# Nanobody mutations against a ubiquinone biosynthesis methyltransferase

The target was the bifunctional 3-demethylubiquinone-9 3-methyltransferase/2-octaprenyl-6-hydroxy phenol methylase from Alphaproteobacteria.

Target sequence: MRPVLHQSYGTCPVCGERTAFTSYTHWLRDDFLCEQCHSIPRERAFAWCLNTFVPDWRSKVLHECSPADRSISSVMRREAANYVGTQYWPDRKAGQFYDGYRCENLEQLTFEDETIDLHVHLDVLEHVNSPKACFEEMERTLRPGGKIIFTTPVAIDKAKTERRALYTESGVQHLFEPEYHGNPISDQGALVTFHYGADLSDLILAWAPSCAVTMVTPHRHDIGIRGDHREVFLVEKVGSPTPAVRKKTGWNSMKRALAKLSQRA

Starting nanobody, numbered sequentially along the chain: QVQLVESGGGLVQPGGSLRLSCAASGFDLEDDDMYWVRQAPGKGPEWLSHMSDGGDEIKYTDSVKGRFTISRDNAKNTLYLQMNSLKPDDTAVYYCVALDSDEDFDLYWGQGTQVTVSS

All structures and binding effects below were predicted by a model, and experiments might show otherwise.

## The loops facing target K160

The first design combined S101N and D104F in CDR3, and the modelled interface deteriorated sharply from that of the starting template. Binder S101 had hydrogen-bonded to target K160, while binder D104 only grazed target K132 and R163. The mutant had no reliable pose, and the two mutations' effects could not be separated.

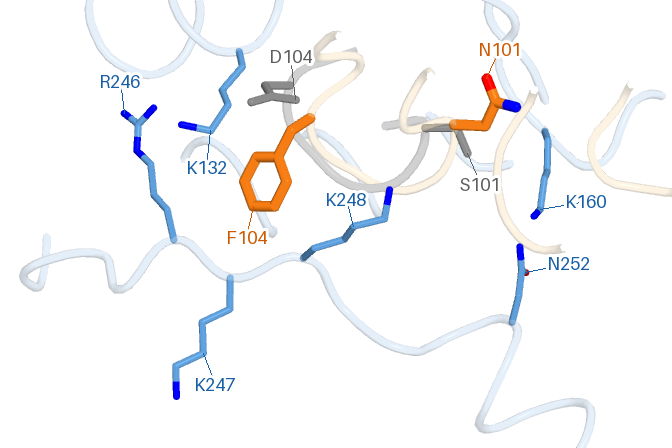
S101N and D104F near target K132, K160 and N252, with old side chains in gray, new ones in orange and target residues in blue. These views use one predicted model apiece and draw its polar contacts as dashes; some don't hold up in repeat predictions, and the text doesn't count them.

With G54A in CDR2 and S101L, the modelled interface deteriorated. Binder position 54 lost its faint contact with target R256, and leucine packed against target K160 where serine had hydrogen-bonded. Binder D33 gained a salt bridge to that lysine, but D102 lost its own. The binder's E103 also lost its bridge to target K132, and its F105 left target W207. Replacing a small hydroxyl with a greasy side chain may have unsettled CDR3.

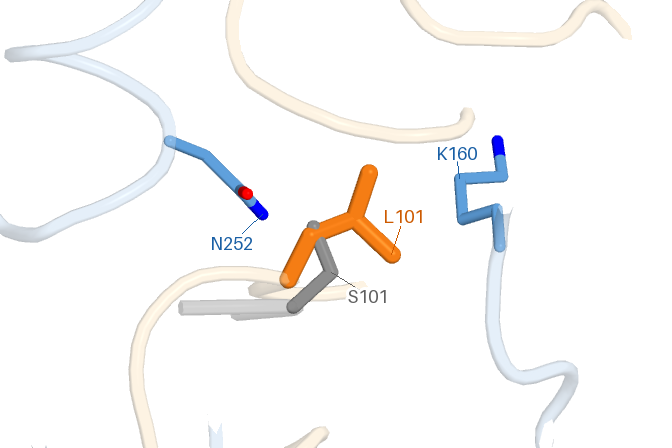
S101L beside target K160 and N252.

Pairing D53E with K59I in CDR2 made the modelled interface deteriorate. Binder D53 had formed salt bridges with target K160 and R256, a hydrogen bond to N252 and a backbone hydrogen bond to R256. Glutamate kept only the K160 bridge, suggesting that the right charge at a longer reach fitted less well. Isoleucine lost the light touch that binder K59 had on target F176, and binder E30 lost its backbone bond to target R256.

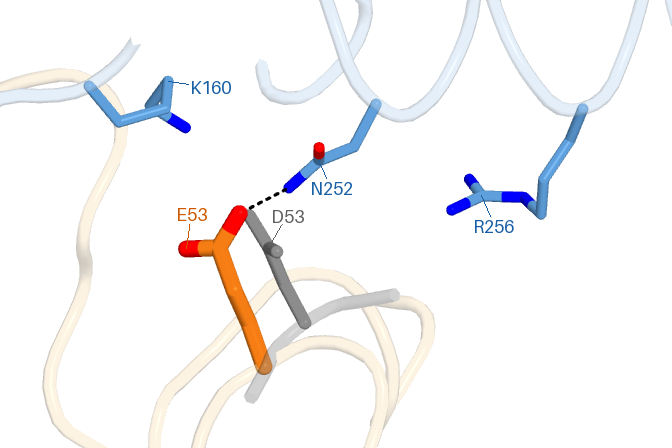
D53E among target K160, N252 and R256.

## Along CDR3 and into CDR1

L107I, tested alone, caused the modelled interface to deteriorate. Both isomers packed against target L166, so the local contact did not explain the result. Farther away, binder D104 replaced E103 in packing on target K132, binder F105 left target W207, and binder E30 lost its backbone bond to target R256. A change of shape here seemed to travel through the loop.

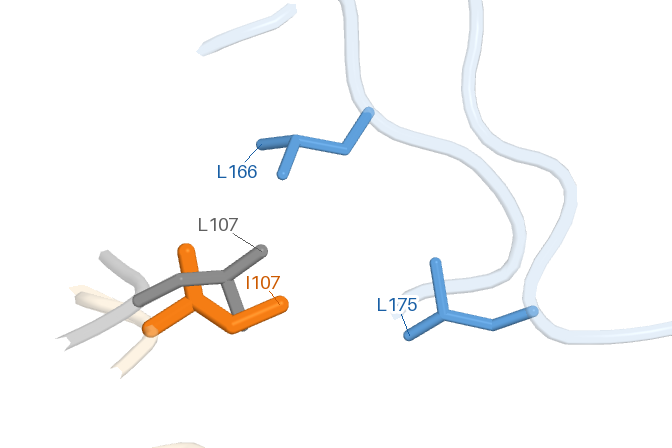
L107I beside target L166 and L175.

Next came S101F, and the modelled interface deteriorated severely, leaving no dependable pose. Phenylalanine could not reproduce the serine's hydrogen bond to target K160, and its ring was probably too bulky. This single mutation showed that position 101 alone could upset the predicted complex.

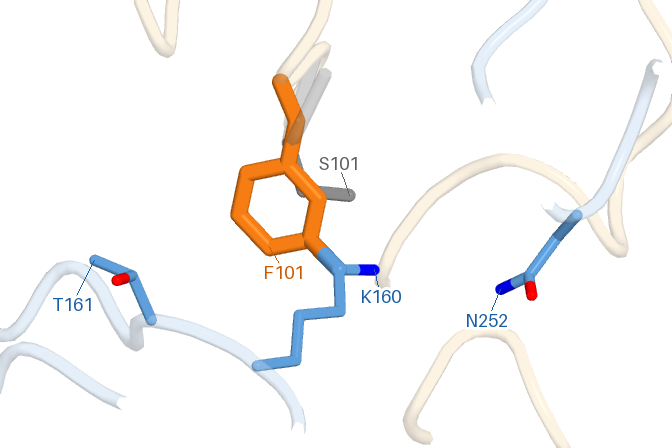
S101F near target K160, T161 and N252.

Under F27Y in CDR1 and D100S in CDR3, the modelled interface deteriorated. Neither position held a steady target contact before or after, so the cause was unclear. The pose nevertheless shifted: binder D104 gained a salt bridge to target K132, while binder E30 lost its packing and backbone bond to target R256, and binder D31 its hydrogen bond to target S253.

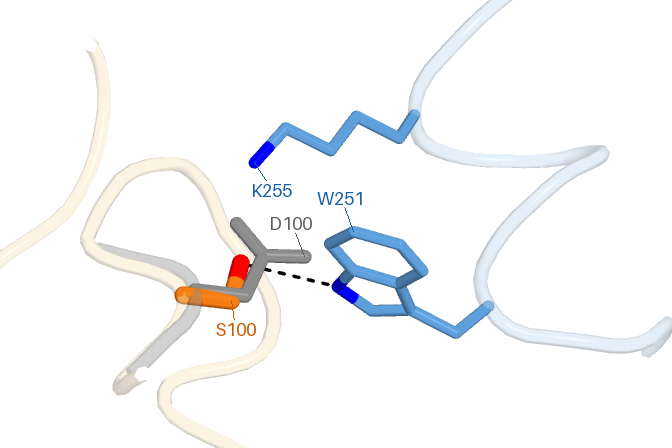
D100S near target W251 and K255, with the old binder laid onto the new pose.

## The nonpolar side chains of CDR3

L99R with F105Y brought a steep deterioration of the modelled interface, and no pose could be trusted. Binder L99 had packed on target R163 and L175. Binder F105 had nestled among target T161, R163, F194, L203 and W207, with a backbone hydrogen bond to R163. An arginine beside another arginine, or a hydroxyl in that largely nonpolar pocket, could each have been costly.

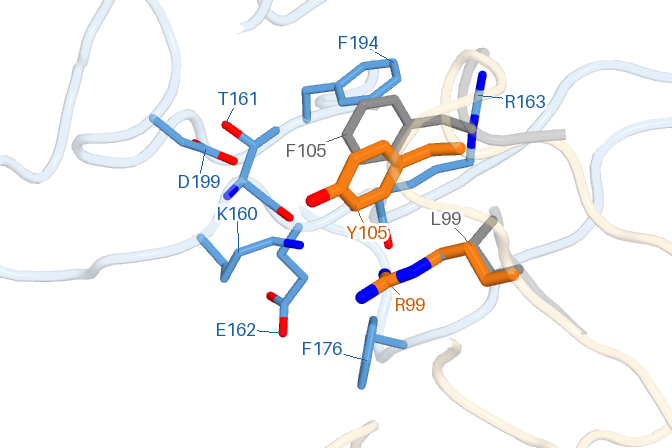
L99R and F105Y near target R163, F176 and F194, with the variant laid onto the template's pose.

The modelled interface deteriorated greatly when D102N was combined with L107W. Binder D102 had formed a salt bridge to target K160 and a hydrogen bond to N252, and asparagine removed its charge. Tryptophan put a large ring where leucine had rested on target L166. Without a credible pose, lost charge and crowding both remained possible explanations.

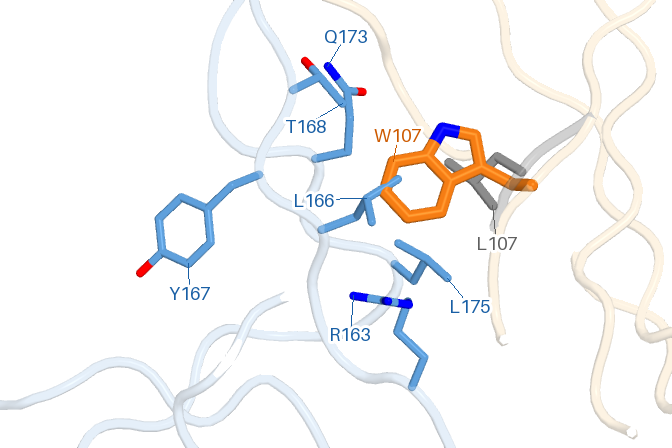
L107W near target R163, L166 and L175, with the variant laid onto the template's pose.

For L99G with F105Q, the modelled interface deteriorated drastically and the pose was again uncertain. Glycine removed the side chain that had covered target R163 and L175, while glutamine offered a polar amide to target F194, L203 and W207. Lost hydrophobic packing was a likely cause, though neither mutation was isolated.

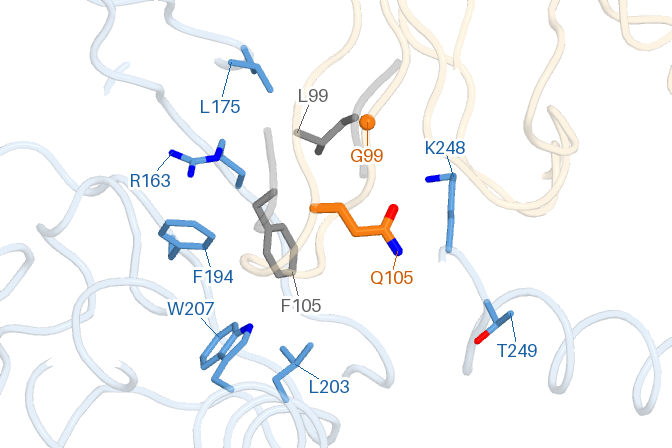
L99G and F105Q near target L175, F194, L203 and W207, with the variant laid onto the template's pose.

## CDR1 and the surfaces near target W251 and L175

D32P in CDR1 improved the modelled interface and became the template. The aspartate had made no steady target contact, whereas proline packed on target W251, a pairing that suits two rings. The pose shifted, and binder D100 now packed on target W251 and K255 and formed a salt bridge with the latter. These gains apparently outweighed the loss of binder E30's packing and backbone bond to target R256 and binder D31's hydrogen bond to target S253.

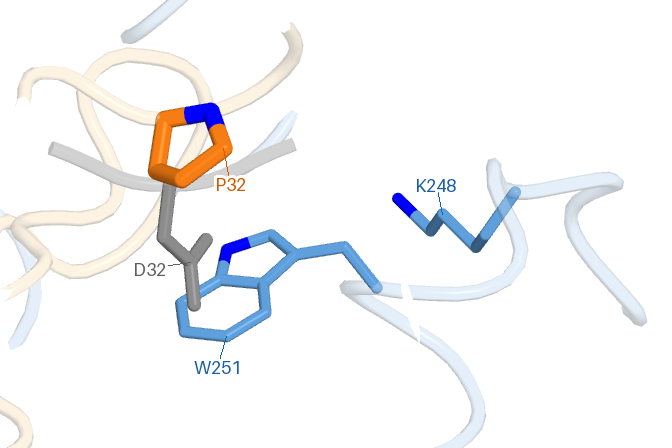
D32P beside target K248 and W251.

On this template, L99N with L107V made the modelled interface deteriorate heavily. Leucine 99 had packed on target R163, but asparagine lay against target L175 instead. Valine kept the contact with target L166 and added L175. As the pose moved, binder W47 gained target F176, but the framework residues P45 and W47 both let go of target Q173. A polar residue at 99 may have disturbed how the whole nanobody sat.

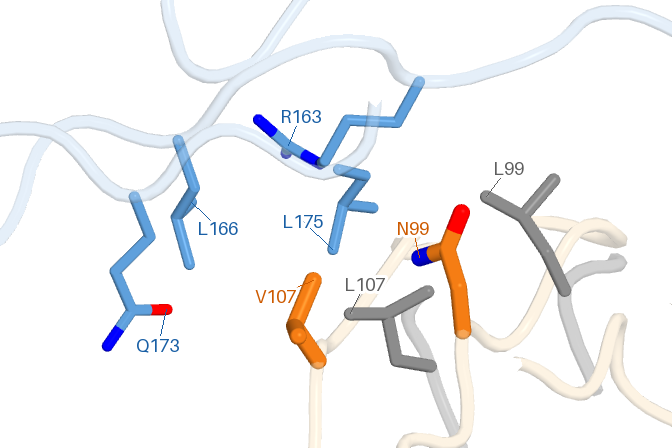
L99N and L107V among target R163, L166, Q173 and L175.

Y35F in CDR1 together with S101T improved the modelled interface, and both were carried forward. Binder Y35 had packed on target L175, and phenylalanine also reached F176, perhaps because a ring without a hydroxyl suited this nonpolar patch. Serine 101 had by now only brushed target K160, and threonine brushed both K160 and L203. Unlike the other replacements at 101, it kept a hydroxyl on a small side chain. The gain could not be assigned to either mutation alone.

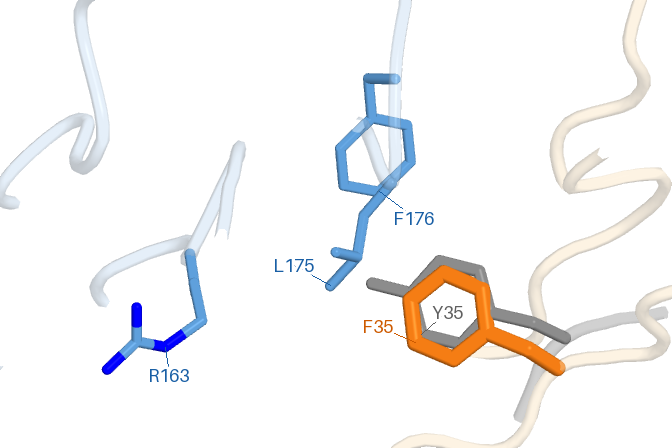
Y35F beside target R163, L175 and F176.

A design carrying F27L and P32L saw the modelled interface deteriorate. In the template, binder F27 packed on target W251 and M254, and binder P32 on target W251. Neither leucine held a steady contact, which suggested that ring shape mattered beyond hydrophobicity. The pose shifted, pulling binder V2 off target M254 and breaking the salt bridges from binder D100 and D104 to target K255.

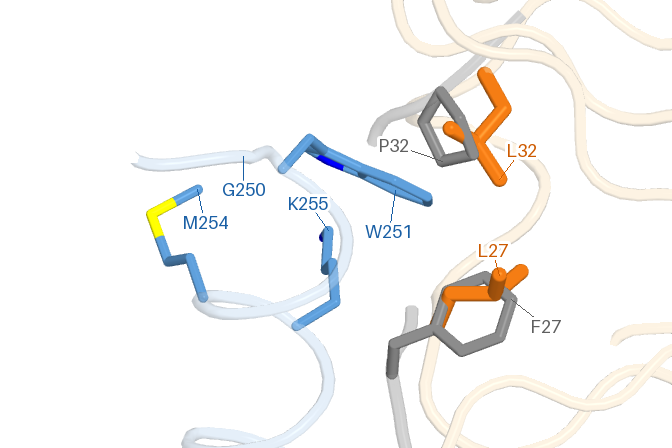
F27L and P32L near target G250, W251, M254 and K255.

## CDR3 and CDR2

After E103R and F105Y, the modelled interface deteriorated markedly. Arginine kept the glutamate's packing on target K132 and backbone bond to W207, but lost the salt bridge to K255. Tyrosine retained target R163 and F194 while losing T161, L203 and W207. Binder D104 gained a bridge to target K132, and binder D102 lost its bridge to target K160. Both the charge reversal among lysines and the poorer pocket fit plausibly contributed.

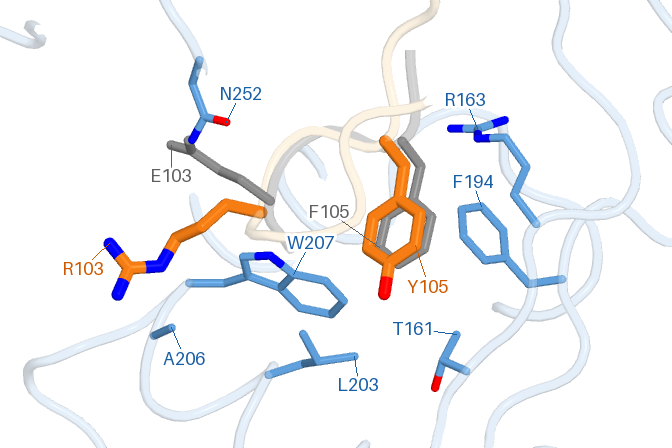
E103R and F105Y near target R163, F194, L203 and W207.

G54D with L107V improved the modelled interface, and both mutations entered the template. Position 54 had no steady target contact either way, and valine packed on target L166 as leucine had. The visible gain was a hydrogen bond from binder T101 to target K160, so the contacts explained little about which mutation helped. Valine's presence here did suggest that L99N had been the main liability in their earlier pairing.

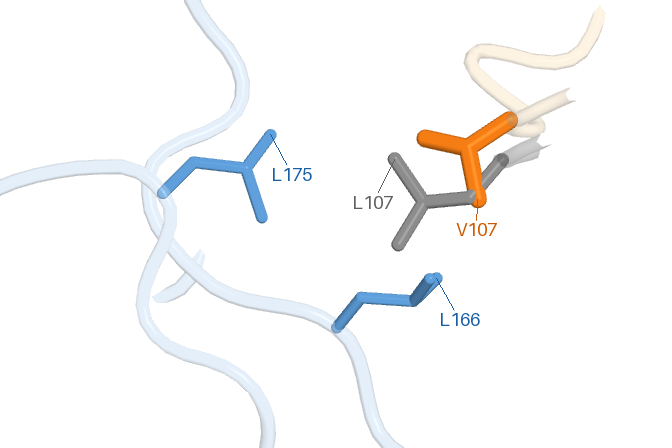
L107V beside target L166 and L175.

## The interface as a whole

This last template was the best design, carrying D32P, Y35F, G54D, S101T and L107V. Its modelled interface was confidently predicted and greatly improved over the start.

Final sequence: QVQLVESGGGLVQPGGSLRLSCAASGFDLEDPDMFWVRQAPGKGPEWLSHMSDDGDEIKYTDSVKGRFTISRDNAKNTLYLQMNSLKPDDTAVYYCVALDTDEDFDVYWGQGTQVTVSS

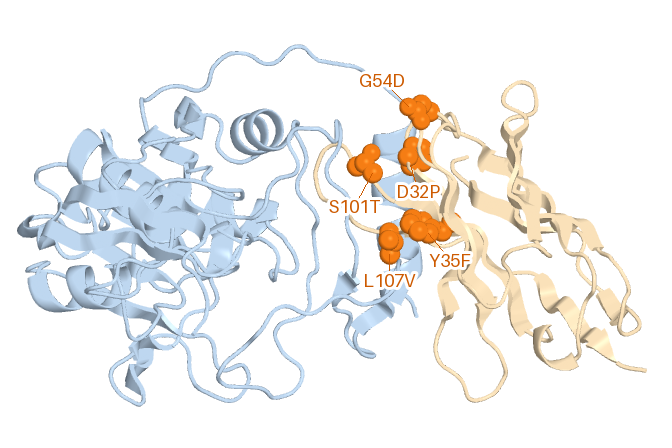
The final complex, with the target in pale blue, the binder in pale orange and side chains that differ from the start as orange spheres.

The predictions favored nonpolar anchors flanked by acidic residues. Binder F105 filled the pocket around target F194, L203 and W207, binder L99 covered target R163, and binder V107 met target L166. The binder's F35, W47 and H50 covered the target's Q173 to F176 stretch, while its F27, P32 and Y108 gathered around target W251. On the charged side, binder D53 and D102 paired with target K160, and binder D100, E103 and D104 with target K255, with E103 also reaching target K132. Position 101 did best with a small hydroxyl side chain.

The predictions argued most directly against phenylalanine at 101 and isoleucine at 107. On the less certain evidence of paired mutations, they also favored keeping leucine at 99, phenylalanine at 105, rings at 27 and 32, the short aspartate at 53 and negative charge at 102 and 103, and avoiding a bulky ring at 107.